Designing a nanobody against a Methanomicrobiaceae protein adenylyltransferase

A methionine on a short stretch of helix marks the site on this protein adenylyltransferase from Methanomicrobiaceae, with a loop just before it and a strand nearby. The binder is a 118-residue nanobody. All structures and outcomes here are computed, and no measured affinity backs them.

Target sequence: MKQVDPTKAILTKEEVISILKKEMPYLKEHFNVSEIALFGSYARDEADIKSDIDILVTYSKTPGMISFMKLENYLTDLFGVKVDLVLKNALRPNIGKSVLNEAMYA

Starting nanobody: QVQLVQSGGGLVQAGGSLRLSCAASVRLSSFMFMGWYRQAPGKQRELVADITSGGSTNYADSGKGRFTISRDNAKNTVYLQMNRLKPEDTAVYYCHALWTDGGRSEAWGQGTQVTVSS

Numbering is sequential along each chain and follows no antibody scheme. At the outset, the target's Met65 lies against the binder's Phe33, Tyr37, Asp50 and His96. Each step makes substitutions in the current lead, initially the starting nanobody, and is judged against it.

1. Aspartate 50 in CDR2 goes to alanine, and arginine 104 in CDR3 to glutamine. The aspartate hydrogen-bonds to the backbone of target Met65, while the arginine lies against target Met69 and forms a salt bridge with Glu72. Predicted affinity falls, and both substitutions are dropped. The model cannot place the variant reliably. Alanine cannot accept the hydrogen bond and glutamine lacks the charge, so either loss could be responsible.

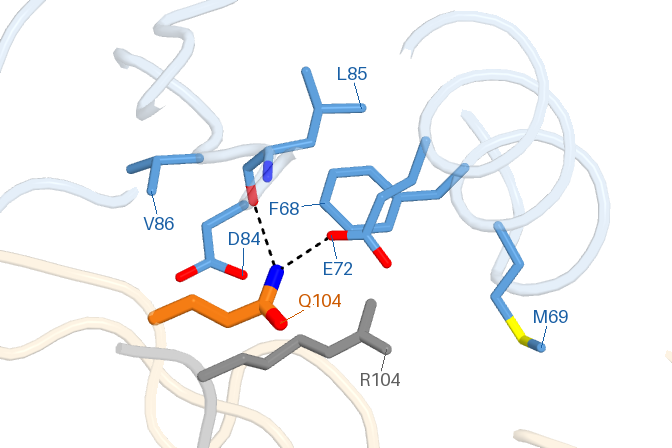
Arginine 104 to glutamine near target Met69 and Glu72, with the old side chain gray, the new one orange and target residues blue. In every panel, a dashed line is a polar contact in that particular model; the text goes by what most predictions agree on, which may be fewer bonds.

2. Two CDR2 residues change: threonine 52 to serine and asparagine 58 to histidine. The threonine grazes target Thr62 and Pro63, and the asparagine rests on Gly64. The variant is more likely to bind, by the model, and becomes the current lead. His58 covers both Pro63 and Gly64, Ser52 only brushes Thr62, and the binder's Met32 picks up target Leu87. A flat ring plausibly suits this exposed proline and glycine, though the serine may contribute too.

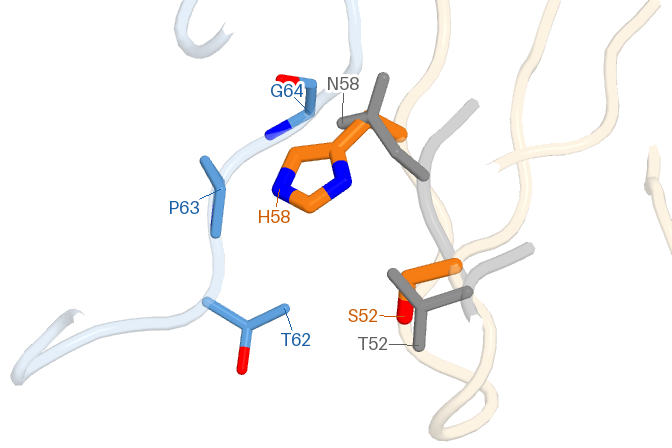
Asparagine 58 to histidine and threonine 52 to serine, beside target Thr62, Pro63 and Gly64.

3. Phenylalanine 33 in CDR1 goes to aspartate, as does threonine 100 in CDR3. The phenylalanine spans target Pro63, Gly64, Met65, Phe68 and Leu87; the threonine touches Val86. Predicted affinity falls sharply, and the lead stands. No dependable pose emerges. Both carboxylates would face largely nonpolar surface, where shedding their water is probably costly.

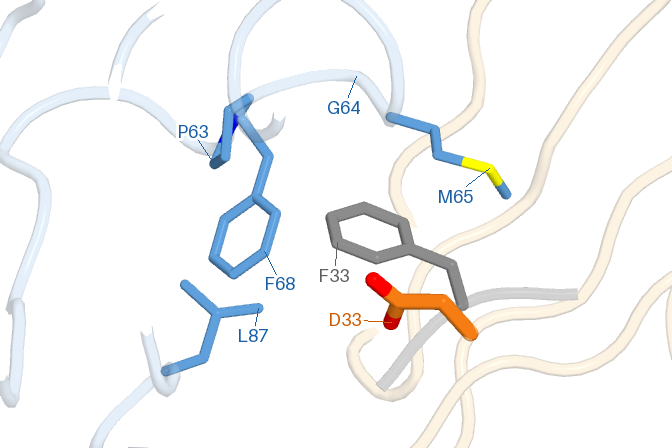
Phenylalanine 33 to aspartate, overlaid on the earlier pose, with target Met65, Phe68 and Leu87.

4. Here aspartate 50 goes to arginine and arginine 104 to tyrosine. The former sits on target Gly64 and Met65, bonding to the Met65 backbone, and the latter pairs with Glu72. Predicted affinity is essentially unchanged, so the lead is kept. The nanobody, however, docks differently: Arg50 hydrogen-bonds to the backbone of target Asp77, and Tyr104 lies against Lys70. The tie therefore says little about whether the original arrangement tolerates these residues.

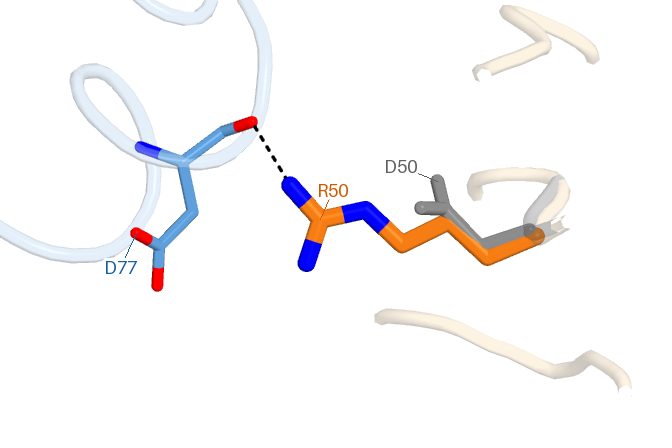
Aspartate 50 to arginine near target Asp77, with the old binder overlaid on the new pose.

5. In CDR3, threonine 100 goes to leucine and serine 105 to glutamine. The threonine contacts target Val86, while the serine has no lasting partner. By the model, this variant is less likely to bind, and it is set aside. Leu100 still touches Val86, and Gln105 stays free of the target. The extra hydrophobic bulk finds no new partner, but the contacts do not explain the decline.

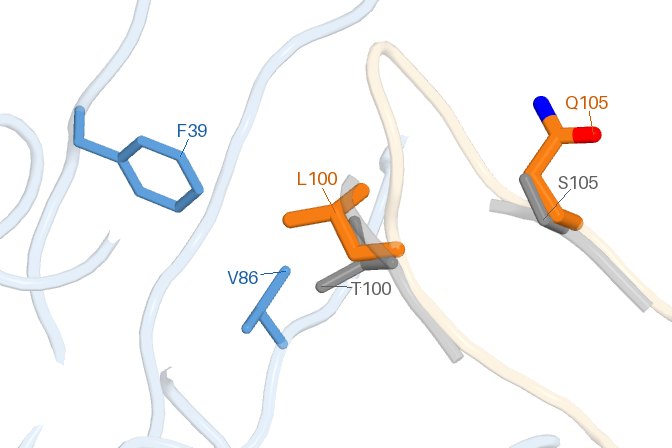
Threonine 100 to leucine and serine 105 to glutamine, with target Phe39 and Val86.

6. Serine 56 in CDR2, which rests on target Thr62, goes to lysine, and arginine 104, the partner of target Glu72, to glycine. The result is a steep fall in predicted affinity, and neither is kept. The pose is uncertain. Glycine forfeits the salt bridge and may loosen CDR3, although the long, charged lysine could also be at fault.

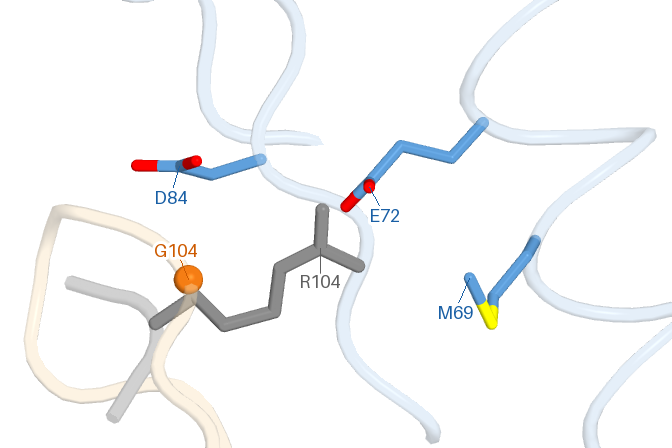
Arginine 104 to glycine, with target Met69, Glu72 and Asp84.

7. Phenylalanine 33 goes to methionine, and aspartate 101 in CDR3 to glycine. The ring covers the target patch around Met65 and Phe68, whereas the aspartate only skims target Arg92. The variant is far less likely to bind, by the model, and is discarded. It has no convincing placement. Methionine is hydrophobic but lacks a rigid, flat face, which may matter here; the glycine's effect cannot be separated out.

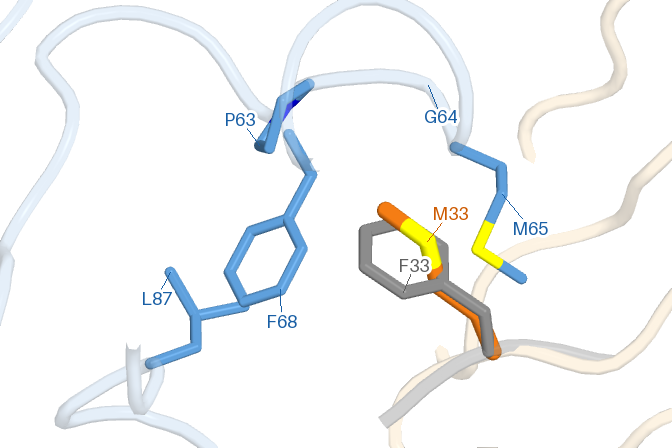
Phenylalanine 33 to methionine, with target Pro63, Gly64, Met65, Phe68 and Leu87.

8. This step takes phenylalanine 33 to isoleucine and aspartate 50 to methionine. Both original residues contact target Gly64 and Met65, the aspartate also bonding to the backbone. Predicted affinity falls a long way, leaving the lead as it is. The model settles on no clear pose. Losing the ring and the hydrogen bond together probably costs more than aliphatic packing can repay.

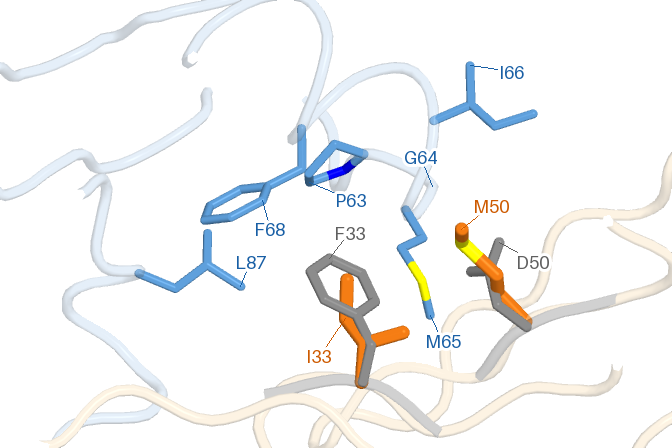
Phenylalanine 33 to isoleucine and aspartate 50 to methionine, overlaid on the earlier pose around target Met65 and Phe68.

9. Glycine 35 in CDR1 goes to methionine, and histidine 58 to glutamine. The glycine makes no steady contact; the histidine covers target Pro63 and Gly64. Binding becomes much less likely, by the model, and the pair is dropped. Met35 reaches target Met65, but the binder's Tyr37 and His96 lose it, and Gln58 retains only Gly64. The added side chain may occupy space that Met65 needs, with the lost proline contact perhaps compounding the damage.

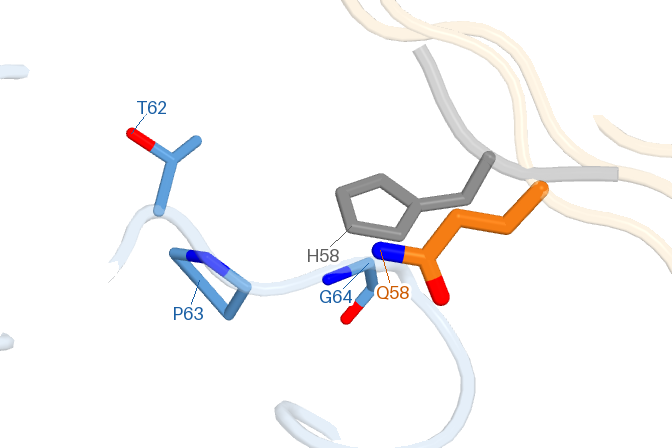
Histidine 58 to glutamine, beside target Thr62, Pro63 and Gly64.

10. Phenylalanine 33 goes to serine and aspartate 50 to tyrosine, again changing the ring against target Met65 and the carboxylate on its backbone. Predicted affinity falls heavily, and the lead holds. No trustworthy pose is found. Serine presumably leaves the hydrophobic patch uncovered, and a bulky ring at 50 seems unable to stand in.

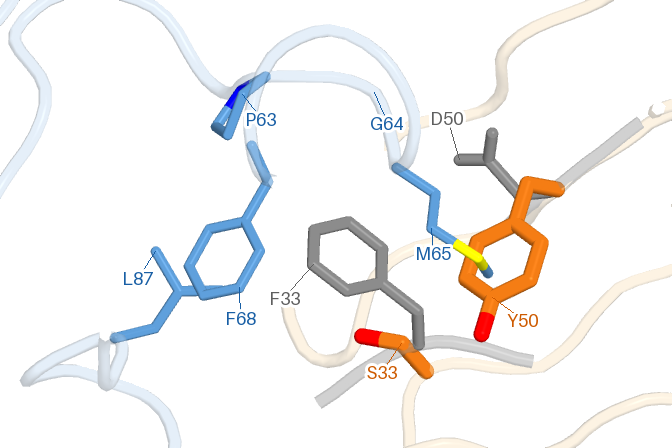
Phenylalanine 33 to serine and aspartate 50 to tyrosine, overlaid on the earlier pose near target Met65, Phe68 and Leu87.

11. Phenylalanine 33 goes to glycine, and serine 53 in CDR2 to aspartate. The ring contacts the target's Met65 patch, and the serine lightly touches Asn89 and Ala90. By the model the variant is far less likely to bind, so it goes no further. Its placement is unresolved. Removing the whole ring is the likelier cause, though the new charge may add to it.

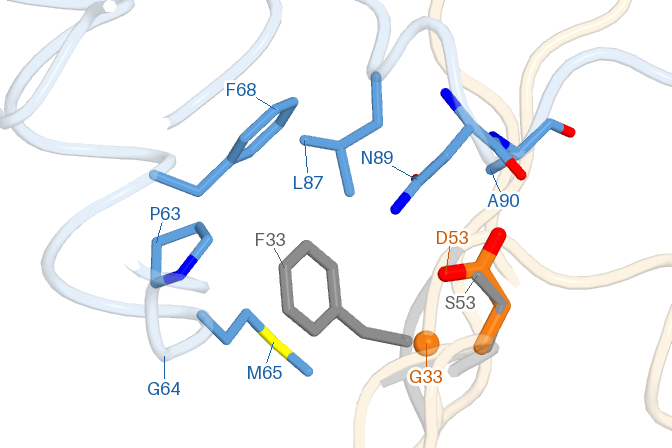
Phenylalanine 33 to glycine and serine 53 to aspartate, overlaid on the earlier pose with target Met65, Phe68, Asn89 and Ala90.

12. Phenylalanine 33 goes to tyrosine and serine 105 to arginine. The phenylalanine reaches from target Pro63 to Leu87, and the serine has no steady partner. Predicted affinity rises, making this the current lead. Tyr33 keeps the ring's contacts and adds a hydrogen bond to the Pro63 backbone, while the binder's framework Leu47 gains target Met65. Arg105 finds no regular contact. The hydroxyl is a tempting explanation, but the arginine could act indirectly.

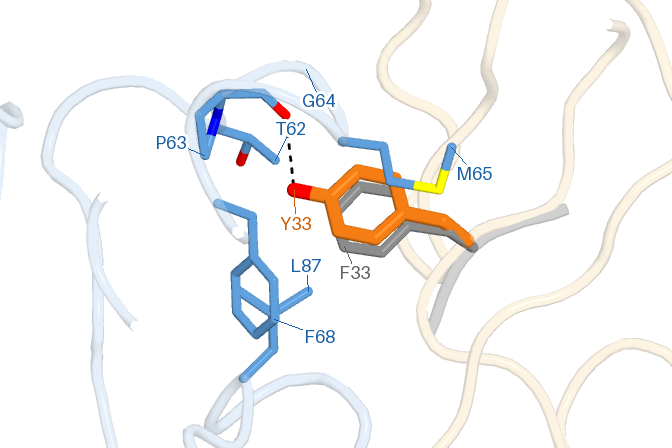
Phenylalanine 33 to tyrosine, with target Pro63, Met65, Phe68 and Leu87.

13. Tyrosine 33 goes to isoleucine and threonine 100 to asparagine. The tyrosine covers the target's Met65 patch and bonds to the Pro63 backbone; in this lead the threonine touches Val86 and hydrogen-bonds to Asp84. A large fall in predicted affinity follows, and both are rejected. Ile33 reaches only Met65 and Phe68, and Asn100 keeps Val86 without the hydrogen bond. The binder's Tyr37 and Leu47 lose target Met65, and its Ser53 loses Ala90, suggesting that the wider interface loosens.

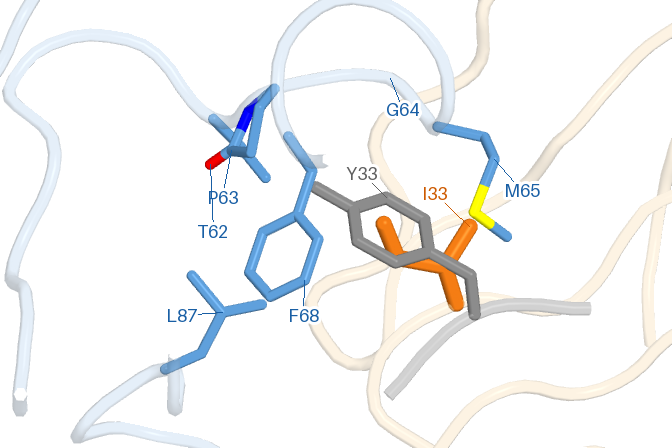
Tyrosine 33 to isoleucine, with target Pro63, Gly64, Met65, Phe68 and Leu87.

14. Serine 53, now resting on target Ala90, goes to valine, and threonine 100, against target Asp84 and Val86, to tyrosine. The model makes this variant more likely to bind, and it takes over as the current lead. Val53 contacts Asn89 and Ala90, Tyr100 extends over Phe39, Asp54 and Val86, and the binder's Arg104 packs against target Glu72. Hydrogen bonds to target Asp84 from position 100 and the binder's Gly103 backbone disappear. Broader packing from one or both substitutions appears to outweigh that loss.

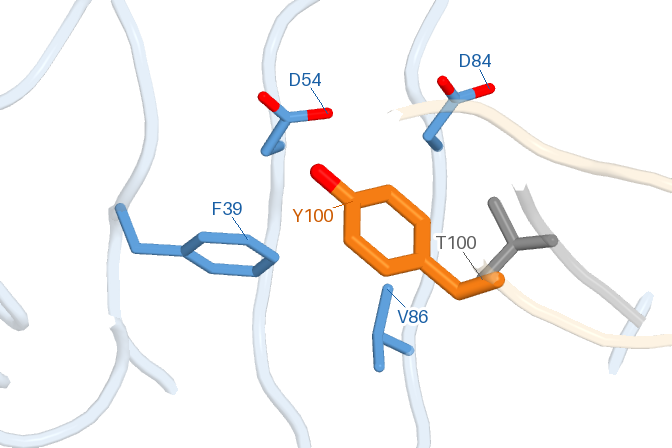
Threonine 100 to tyrosine, with target Phe39, Asp54, Asp84 and Val86.

15. Tyrosine 33 goes to phenylalanine and serine 56 to alanine. The tyrosine's hydroxyl bonds to the backbone of target Pro63, and the serine touches Thr62. Predicted affinity holds roughly level, and the lead is retained. Phe33 covers the same patch without the hydrogen bond, and Ala56 keeps Thr62. The binder's Leu47, Tyr100 and Arg104 lose packing with target Met65, Asp54 and Glu72, respectively. The ring at 33 thus seems to matter much more than its hydroxyl.

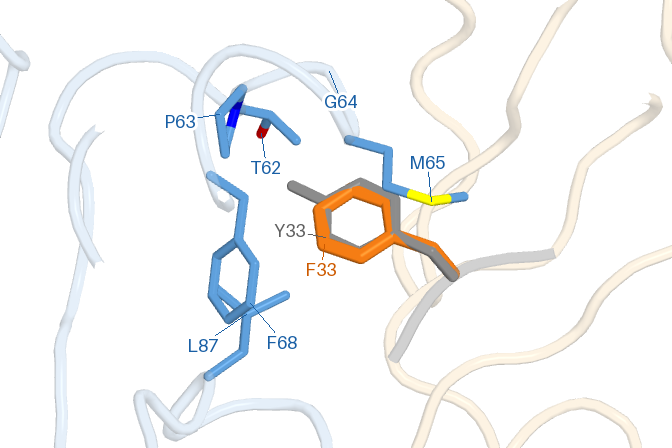
Tyrosine 33 to phenylalanine, with target Pro63, Met65, Phe68 and Leu87.

16. Serine 56, against target Thr62, goes to proline, and histidine 96 in CDR3, against target Met65, to asparagine. Predicted affinity scarcely moves, and neither is carried forward. Pro56 keeps Thr62, while Asn96 only grazes Met65. The binder's His58 gains a hydrogen bond to the target Thr62 backbone, its Arg104 trades packing on Glu72 for Asp84, and its Leu98 loses Phe68. These gains and losses may simply cancel.

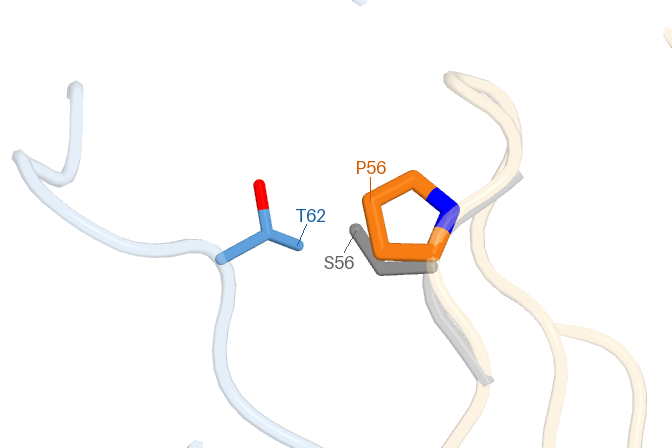
Serine 56 to proline, beside target Thr62.

The best design is the lead from step 14, carrying Tyr33, Ser52, Val53, His58, Tyr100 and Arg105. It is predicted to bind far better than the starting nanobody, with a confidently modelled interface.

Final nanobody: QVQLVQSGGGLVQAGGSLRLSCAASVRLSSFMYMGWYRQAPGKQRELVADISVGGSTHYADSGKGRFTISRDNAKNTVYLQMNRLKPEDTAVYYCHALWYDGGRREAWGQGTQVTVSS

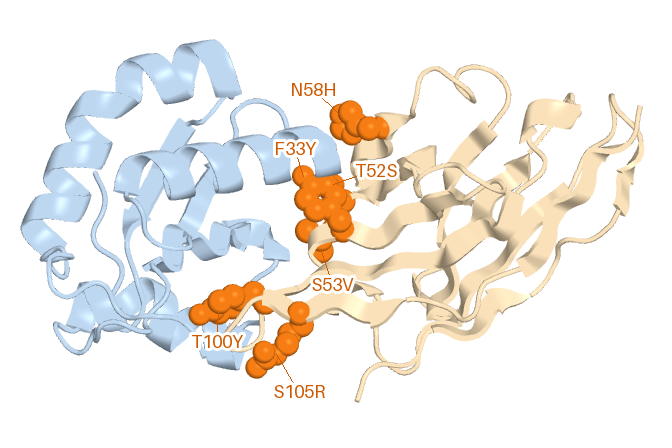
The final complex, with the target pale blue, the binder pale orange and side chains that differ from the start as orange spheres.

Substitutions always came in pairs, so individual preferences are inferences. The predictions favor enclosing target Met65 with the binder's Tyr37, Leu47, Asp50, His96 and Leu98, and above all with an aromatic ring at 33, tyrosine or phenylalanine, which also covers Phe68 and Leu87. In this pose they favor aspartate at 50 for the target's Met65 backbone and arginine at 104 for its Glu72. Around that core, they favor histidine at 58 over target Pro63 and Gly64, valine at 53 against Asn89 and Ala90, and tyrosine at 100 across Phe39, Asp54 and Val86. Position 56 appears to accept serine, alanine or proline. The models argue against a nonaromatic residue at 33, bulk at 35, and giving up the backbone hydrogen bond at 50 or the salt bridge at 104.